A binder for this site must cover greasy aliphatic, proline and tryptophan side chains while also accommodating an acidic glutamate, a basic arginine and exposed backbone groups that need hydrogen-bond partners. The site belongs to a Gp5/Type VI secretion system Vgr protein OB-fold domain-containing protein from Flavonifractor, and the binder is a nanobody.

Target sequence, possibly a single domain of the protein: MWLSDRRRPEREGEEPVQVGVVTLPGDPAGVWTGSERRDAVVFGPAGYTWVPAPGQEVLVLKTGEGYCVAGAKSSGEPGEITIRSGGGASVVLHADGSIDLAGTELRFNGALLAGGEEE

Starting nanobody: QVQLVESGGGSVQPGGSLRLSCVVSGYTFSIALIGWFRQVPGKGLEWVSGIEVESGRGYYADSVKGRFTISQDNAKNTVYLQMNSLKPEDTAMYYCAAIPDYEDEDGKYIYWGKGTQVTVSS

Predicted structure:
Amino acid sequence: MWLSDRRRPEREGEEPVQVGVVTLPGDPAGVWTGSERRDAVVFGPAGYTWVPAPGQEVLVLKTGEGYCVAGAKSSGEPGEITIRSGGGASVVLHADGSIDLAGTELRFNGALLAGGEEE
Amino acid sequence: QVQLVESGGGSVQPGGSLRLSCVVSGYTFSIALIGWFRQVPGKGLEWVSGIEVESGRGYYADSVKGRFTISQDNAKNTVYLQMNSLKPEDTAMYYCAAIPDYEDEDGKYIYWGKGTQVTVSS
Repeated sequence: MWLSDRRRPEREGEEPVQVGVVTLPGDPAGVWTGSERRDAVVFGPAGYTWVPAPGQEVLVLKTGEGYCVAGAKSSGEPGEITIRSGGGASVVLHADGSIDLAGTELRFNGALLAGGEEE
Repeated sequence: QVQLVESGGGSVQPGGSLRLSCVVSGYTFSIALIGWFRQVPGKGLEWVSGIEVESGRGYYADSVKGRFTISQDNAKNTVYLQMNSLKPEDTAMYYCAAIPDYEDEDGKYIYWGKGTQVTVSS
């Protein structure tokens, strides 16, 4: 007979890695994987910080500490790298080697280099 | 305690439009996001759209982006989902959901309405 152990397996059919969608913005985030999961900590490359927004498709991992977000579903053109914010700022590294910067203003060490000169 | 009441479902031909409403009441806590999910029989719930209550900013699943618009009327505690260019694959039971800023004492992270049926068929 089983002891009153709290460690028995409860969800034999639950996948340890699931595709989900962000429901609450932030880090930690809320994500929907077939149930609402909270406190999903966001992991990414060192030096790279990304805070999920609602509607983003993400890879969700179940760990011993809870759930985490390991990345967002990628999109774009082959050979192109895009970094984009929700406010319309972006950096695009094109396959032909050109670089596009978009945004309302560009600053270096706080000094305005481009944009932002409207009255 | 929290109540969500959906309305506006019905039957429409492909290419038609419907507007769903979700009236939210009975809460004593902050709601961070109100969203729409849908369920086709025999499948799990699919997230469709959500609106941040504080900012009014809307978010959409790729499958509905450009066709659906979410909005809110804070004076009426109502969230709307305008559904245009409806396709047969949009046929589902549509549920409104409230996602609070915090965990309820009962451990709930999400509160559900009863749903409203949308049927798109010739």

The structures are computed, as is every verdict on whether a change strengthens, weakens or maintains binding; nothing is measured. Residues are numbered sequentially along each chain, not by an antibody scheme.

## Design 1: L33→N

Problem: The starting nanobody is the first running best. What happens when L33→N puts a polar amide of similar size into its CDR1 loop?

Solution: Predicted affinity is about the same. Leucine rests against the target's P54, whereas asparagine lies against the target's L24. Trading one contact for another may explain the tie, and leucine stays.

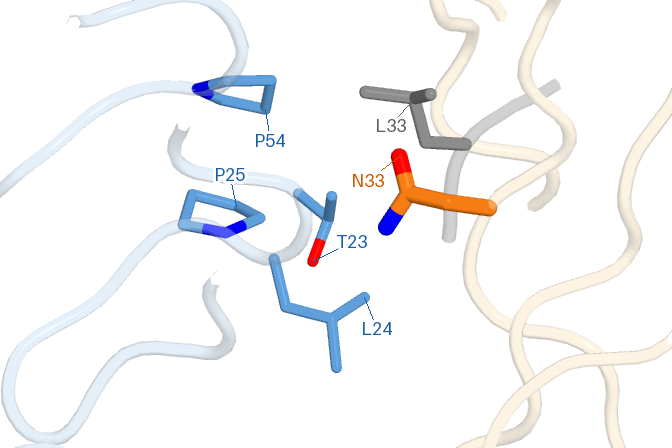
L33→N near target residues T23, L24, P25 and P54, with the old side chain in gray, the new one in orange and the target's residues in blue. Each close-up shows one of several predicted models, with close polar atoms joined by dashes; the text counts only contacts that most of the models share.

## Design 2: Y59→Q

Problem: In CDR2, Y59→Q exchanges an aromatic ring for a flexible amide. How does the design fare?

Solution: It is predicted to bind more weakly. Tyrosine lies against the target's P54, while the glutamine variant cannot be placed reliably on the target. Aromatic faces pair well with proline rings, so losing that pairing is a plausible cause. Y59 is kept.

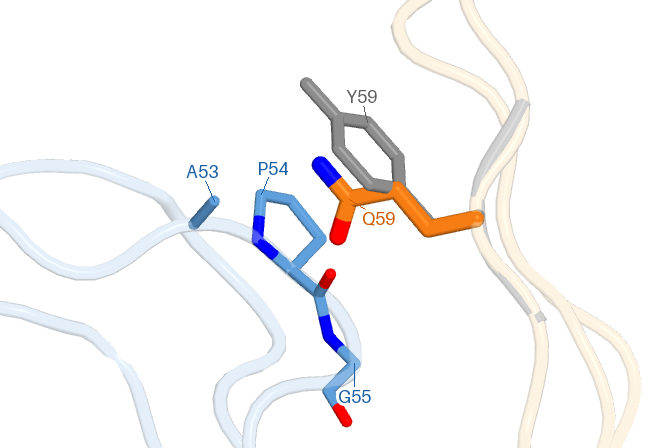
Y59→Q laid onto the earlier design's pose, beside target residues A53, P54 and G55.

## Design 3: I110→R

Problem: What follows when I110→R replaces a branched hydrocarbon in CDR3 with a long, positively charged side chain?

Solution: The modelled interaction gets weaker, and the change is dropped. Isoleucine touches the target's E36, so a salt bridge might seem within reach, but the arginine variant yields no dependable arrangement to support one. Glutamate also has a hydrocarbon stem, which may suit a compact nonpolar neighbour.

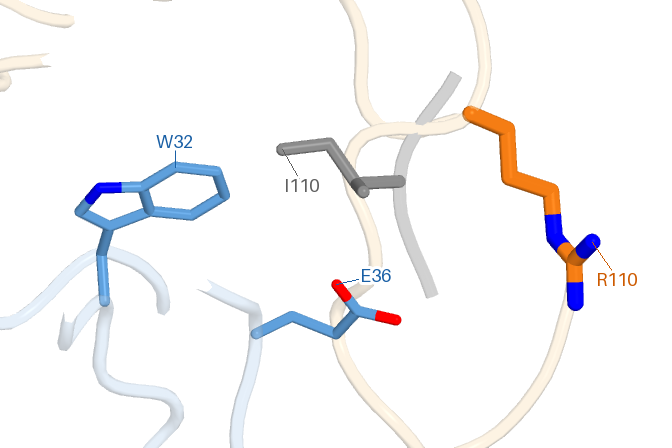
I110→R with target residues W32 and E36.

## Design 4: I110→K

Problem: Lysine carries its positive charge on a smaller group than arginine does. What does I110→K do at the same CDR3 position?

Solution: It underperforms the running best in silico. No trustworthy model shows what replaces isoleucine's contact with the target's E36. Burying a charge means stripping away water, a cost that a nearby opposite charge may not repay. I110 remains.

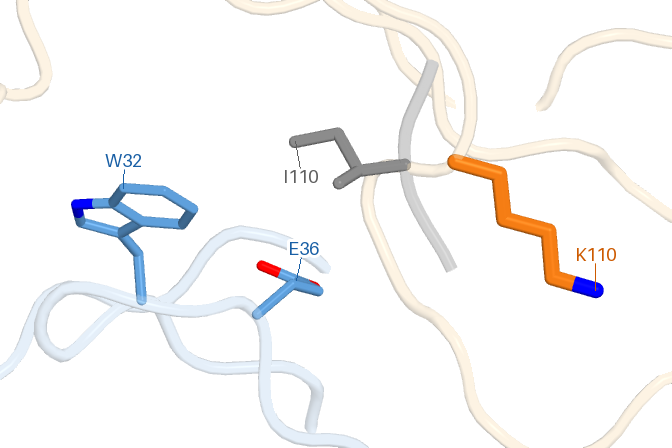
I110→K superimposed on the earlier design's pose, with target residues W32 and E36.

## Design 5: L33→H

Problem: Back in CDR1, how does the nanobody respond to the polar ring introduced by L33→H?

Solution: Predicted affinity is lower, so leucine is retained. Its contact with the target's P54 has no clear successor, because the variant's placement is uncertain. Since asparagine is tolerated here, the rigid bulk of histidine seems a likelier obstacle than polarity alone.

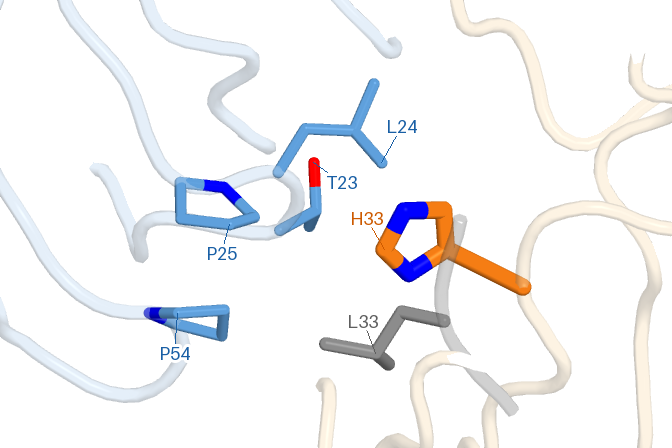
L33→H beside target residues T23, L24, P25 and P54.

## Design 6: Y109→N

Problem: Y109→N shrinks a large aromatic residue in CDR3 to a short amide. What is the effect?

Solution: The design is predicted to bind more tightly and becomes the running best. Tyrosine sits against the target's E36 and R38, with a backbone hydrogen bond to R38. Asparagine preserves all of this and adds a hydrogen bond to the backbone of E36, while the binder's D101 gains a backbone hydrogen bond to R38. The short amide appears well matched to the polar groups of this target loop.

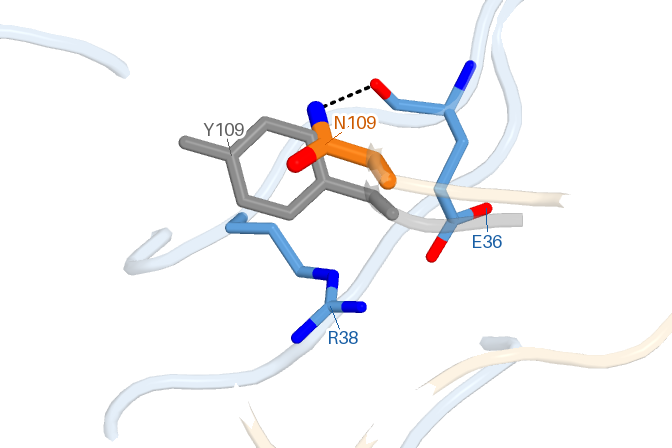
Y109→N with target residues E36 and R38.

## Design 7: P100→W

Problem: With N109 carried forward, what does P100→W do by swapping a CDR3 proline for the largest side chain?

Solution: It brings a predicted loss. P100 makes a backbone hydrogen bond to the target's R38, whereas tryptophan only grazes the target's L24. The nanobody shifts, and its D101 also loses its backbone bond to R38. Proline may hold CDR3 in the shape these bonds need, and it is kept.

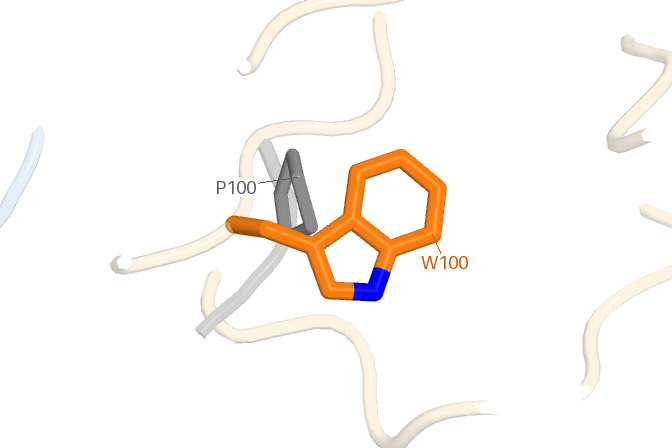
P100→W, with the old binder laid onto the new pose.

## Design 8: I99→E

Problem: One residue earlier in CDR3, I99→E introduces a negative charge. How does it compare with the running best?

Solution: The modelled interaction gets far weaker, and the change is discarded. Isoleucine leans on the target's L24, and no convincing complex emerges with glutamate. A carboxylate probably pays heavily for leaving water to sit beside a leucine, whose side chain offers no hydrogen bond in return.

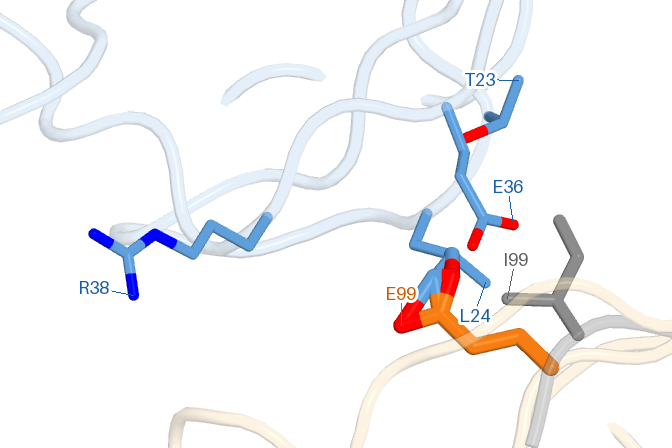
I99→E among target residues T23, L24, E36 and R38.

## Design 9: L33→P

Problem: L33→P keeps this CDR1 position nonpolar but ties the side chain into the backbone. What results?

Solution: There is a large predicted loss. Leucine reaches the target's P54, while the contacts of the proline variant cannot be established. Proline has less reach, restricts the backbone and removes an amide hydrogen, any of which could disturb the local fit. The running best is unchanged.

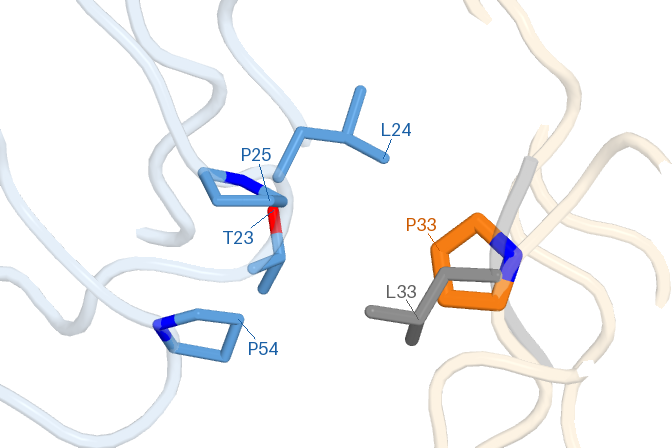
L33→P near target residues T23, L24, P25 and P54.

## Design 10: Y59→D

Problem: What happens when Y59→D places a short, acidic side chain in CDR2?

Solution: The design is predicted to bind far more weakly. In the running best, tyrosine covers the target's A53 and P54; with aspartate, the nanobody finds no well-defined position. A small charged group is presumably a poor cover for these nonpolar residues, and tyrosine stays.

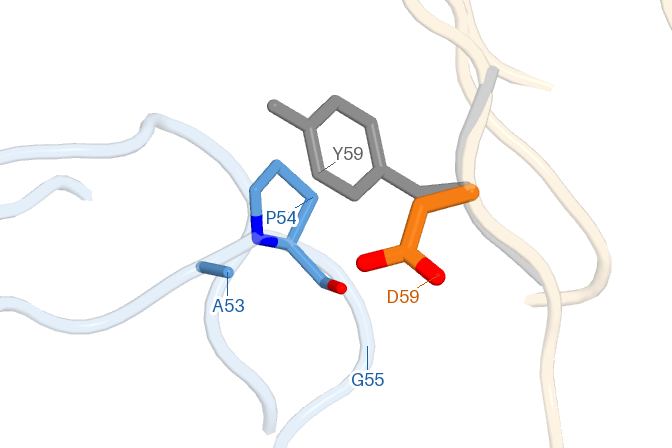
Y59→D overlaid on the earlier design's pose, with target residues A53, P54 and G55.

## Design 11: I110→K

Problem: I110→K returns, now with asparagine beside it at position 109 of CDR3. How does lysine fare in this setting?

Solution: Predicted affinity is far lower than for the running best, and the change is set aside. Isoleucine still touches the target's E36, and the lysine variant again lacks a credible placement. Losses beside both Y109 and N109 suggest a preference of position 110 itself.

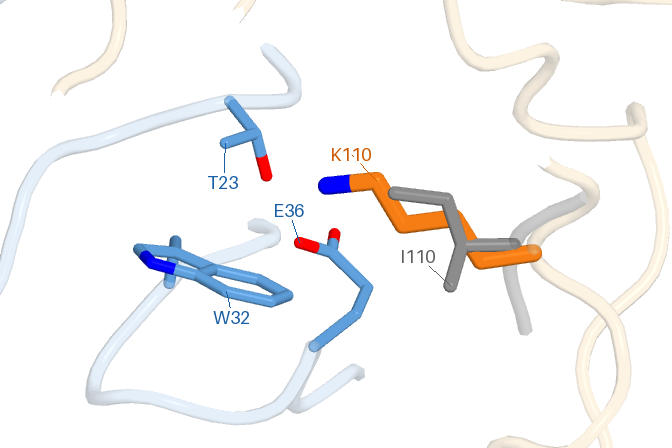
I110→K laid onto the earlier design's pose, near target residues T23, W32 and E36.

## Design 12: Y59→I

Problem: Y59→I gives CDR2 a side chain that is hydrophobic but not aromatic. What is the outcome?

Solution: It underperforms by a wide margin in silico. Tyrosine contacts the target's A53 and P54, but the isoleucine complex is too uncertain to read. Hydrophobicity alone seems insufficient, which points to the reach and flat face of the ring. Y59 is retained.

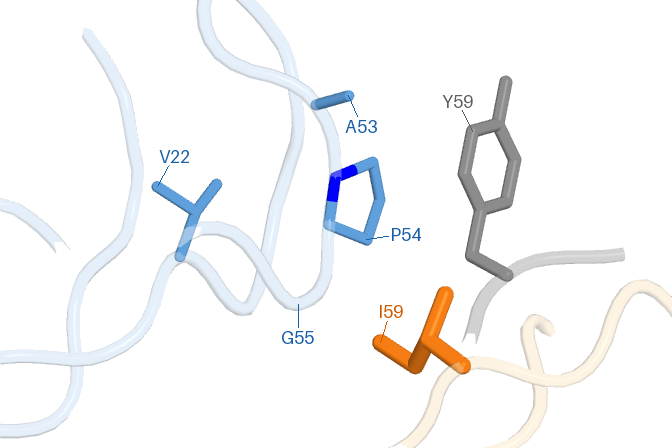
Y59→I with target residues V22, A53, P54 and G55.

## Design 13: I99→L

Problem: In CDR3, I99→L moves a side-chain branch one carbon farther from the backbone. What does the isomer do?

Solution: It gives a predicted gain and joins N109 in the running best. Isoleucine touches only the target's L24 in the preceding best, whereas leucine meets both T23 and L24. With size and chemistry essentially constant, a better-fitting shape is the likely reason.

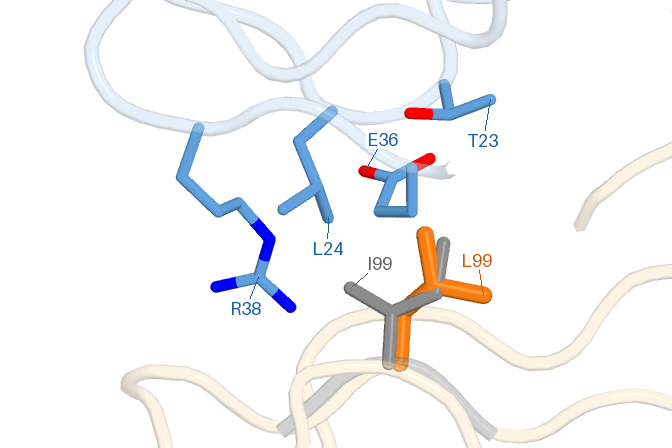
I99→L among target residues T23, L24, E36 and R38.

## Design 14: L33→M

Problem: With L99 and N109 in place, what comes of L33→M, which puts a longer, unbranched side chain in CDR1?

Solution: The modelled interaction gets stronger, making this the running best. Leucine contacts the target's P54, but methionine spans both P54 and L24, probably through its length and flexibility. Other binder residues adjust too: W47 picks up the target's T23, while L99 gives up T23 and touches E36.

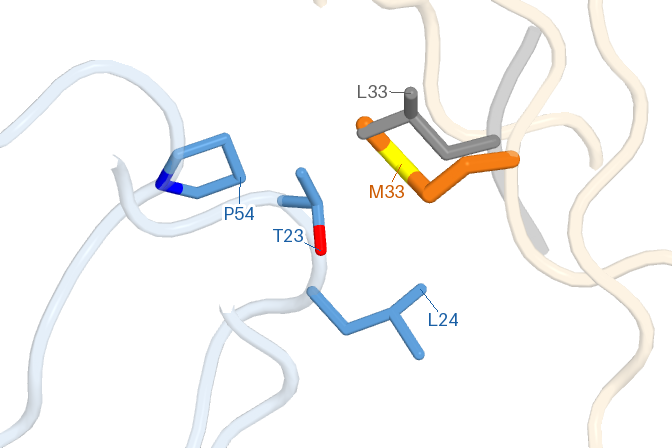
L33→M with target residues T23, L24 and P54.

## Design 15: Y59→S

Problem: Y59→S keeps a hydroxyl group in CDR2 on a much smaller side chain. How does the design compare?

Solution: Predicted affinity is much lower, and the change is not adopted. Tyrosine rests on the target's P54, while the serine variant has no reliable binding geometry. As with glutamine, aspartate and isoleucine, the missing ring is the simplest inference.

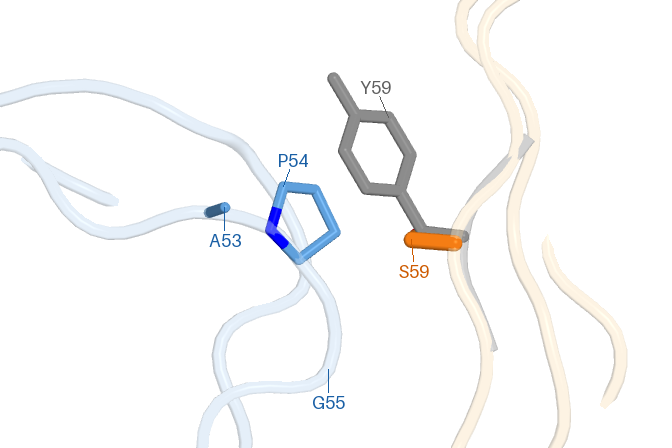
Y59→S superimposed on the earlier design's pose, beside target residues A53, P54 and G55.

## What the target wants

The overall best is design 14, which carries L33→M, I99→L and Y109→N. It is predicted to bind far more tightly than the starting nanobody, although its interface is modelled with only moderate confidence.

Final nanobody: QVQLVESGGGSVQPGGSLRLSCVVSGYTFSIAMIGWFRQVPGKGLEWVSGIEVESGRGYYADSVKGRFTISQDNAKNTVYLQMNSLKPEDTAMYYCAALPDYEDEDGKNIYWGKGTQVTVSS

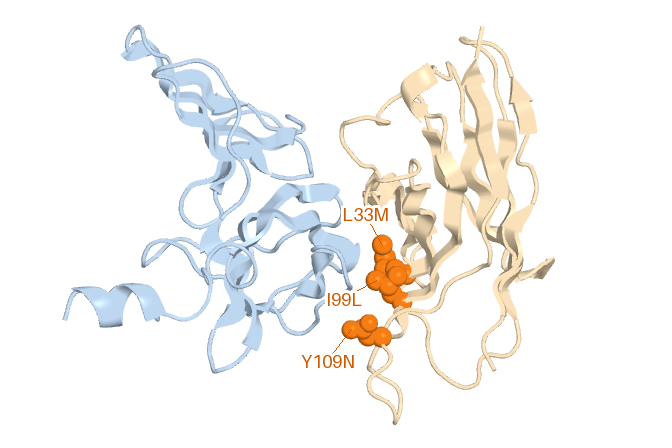
The whole final complex, with the target in pale blue, the binder in pale orange and the side chains that differ from the start as orange spheres.

Over the target's L24 and P54, the predictions favor nonpolar surfaces of particular shapes: a flexible methionine at binder position 33, leucine at 99 and the tyrosine ring at 59. Along the target loop bearing E36 and R38, they favor a short amide at binder position 109, backbone hydrogen bonds involving P100 and D101, and a nonpolar isoleucine at 110.

The binder's framework completes the modelled interface. Its F37, L45 and W112 gather around the target's W32, to which L45 also makes a backbone hydrogen bond, and its W47 covers the target's V21, T23, P54 and G55. No design varies these positions, so their preferences are untested.

The predictions argue against histidine or proline at binder position 33, smaller nonaromatic residues at 59, glutamate at 99 and tryptophan at 100. They also disfavor a positive charge at 110, despite the target's nearby E36.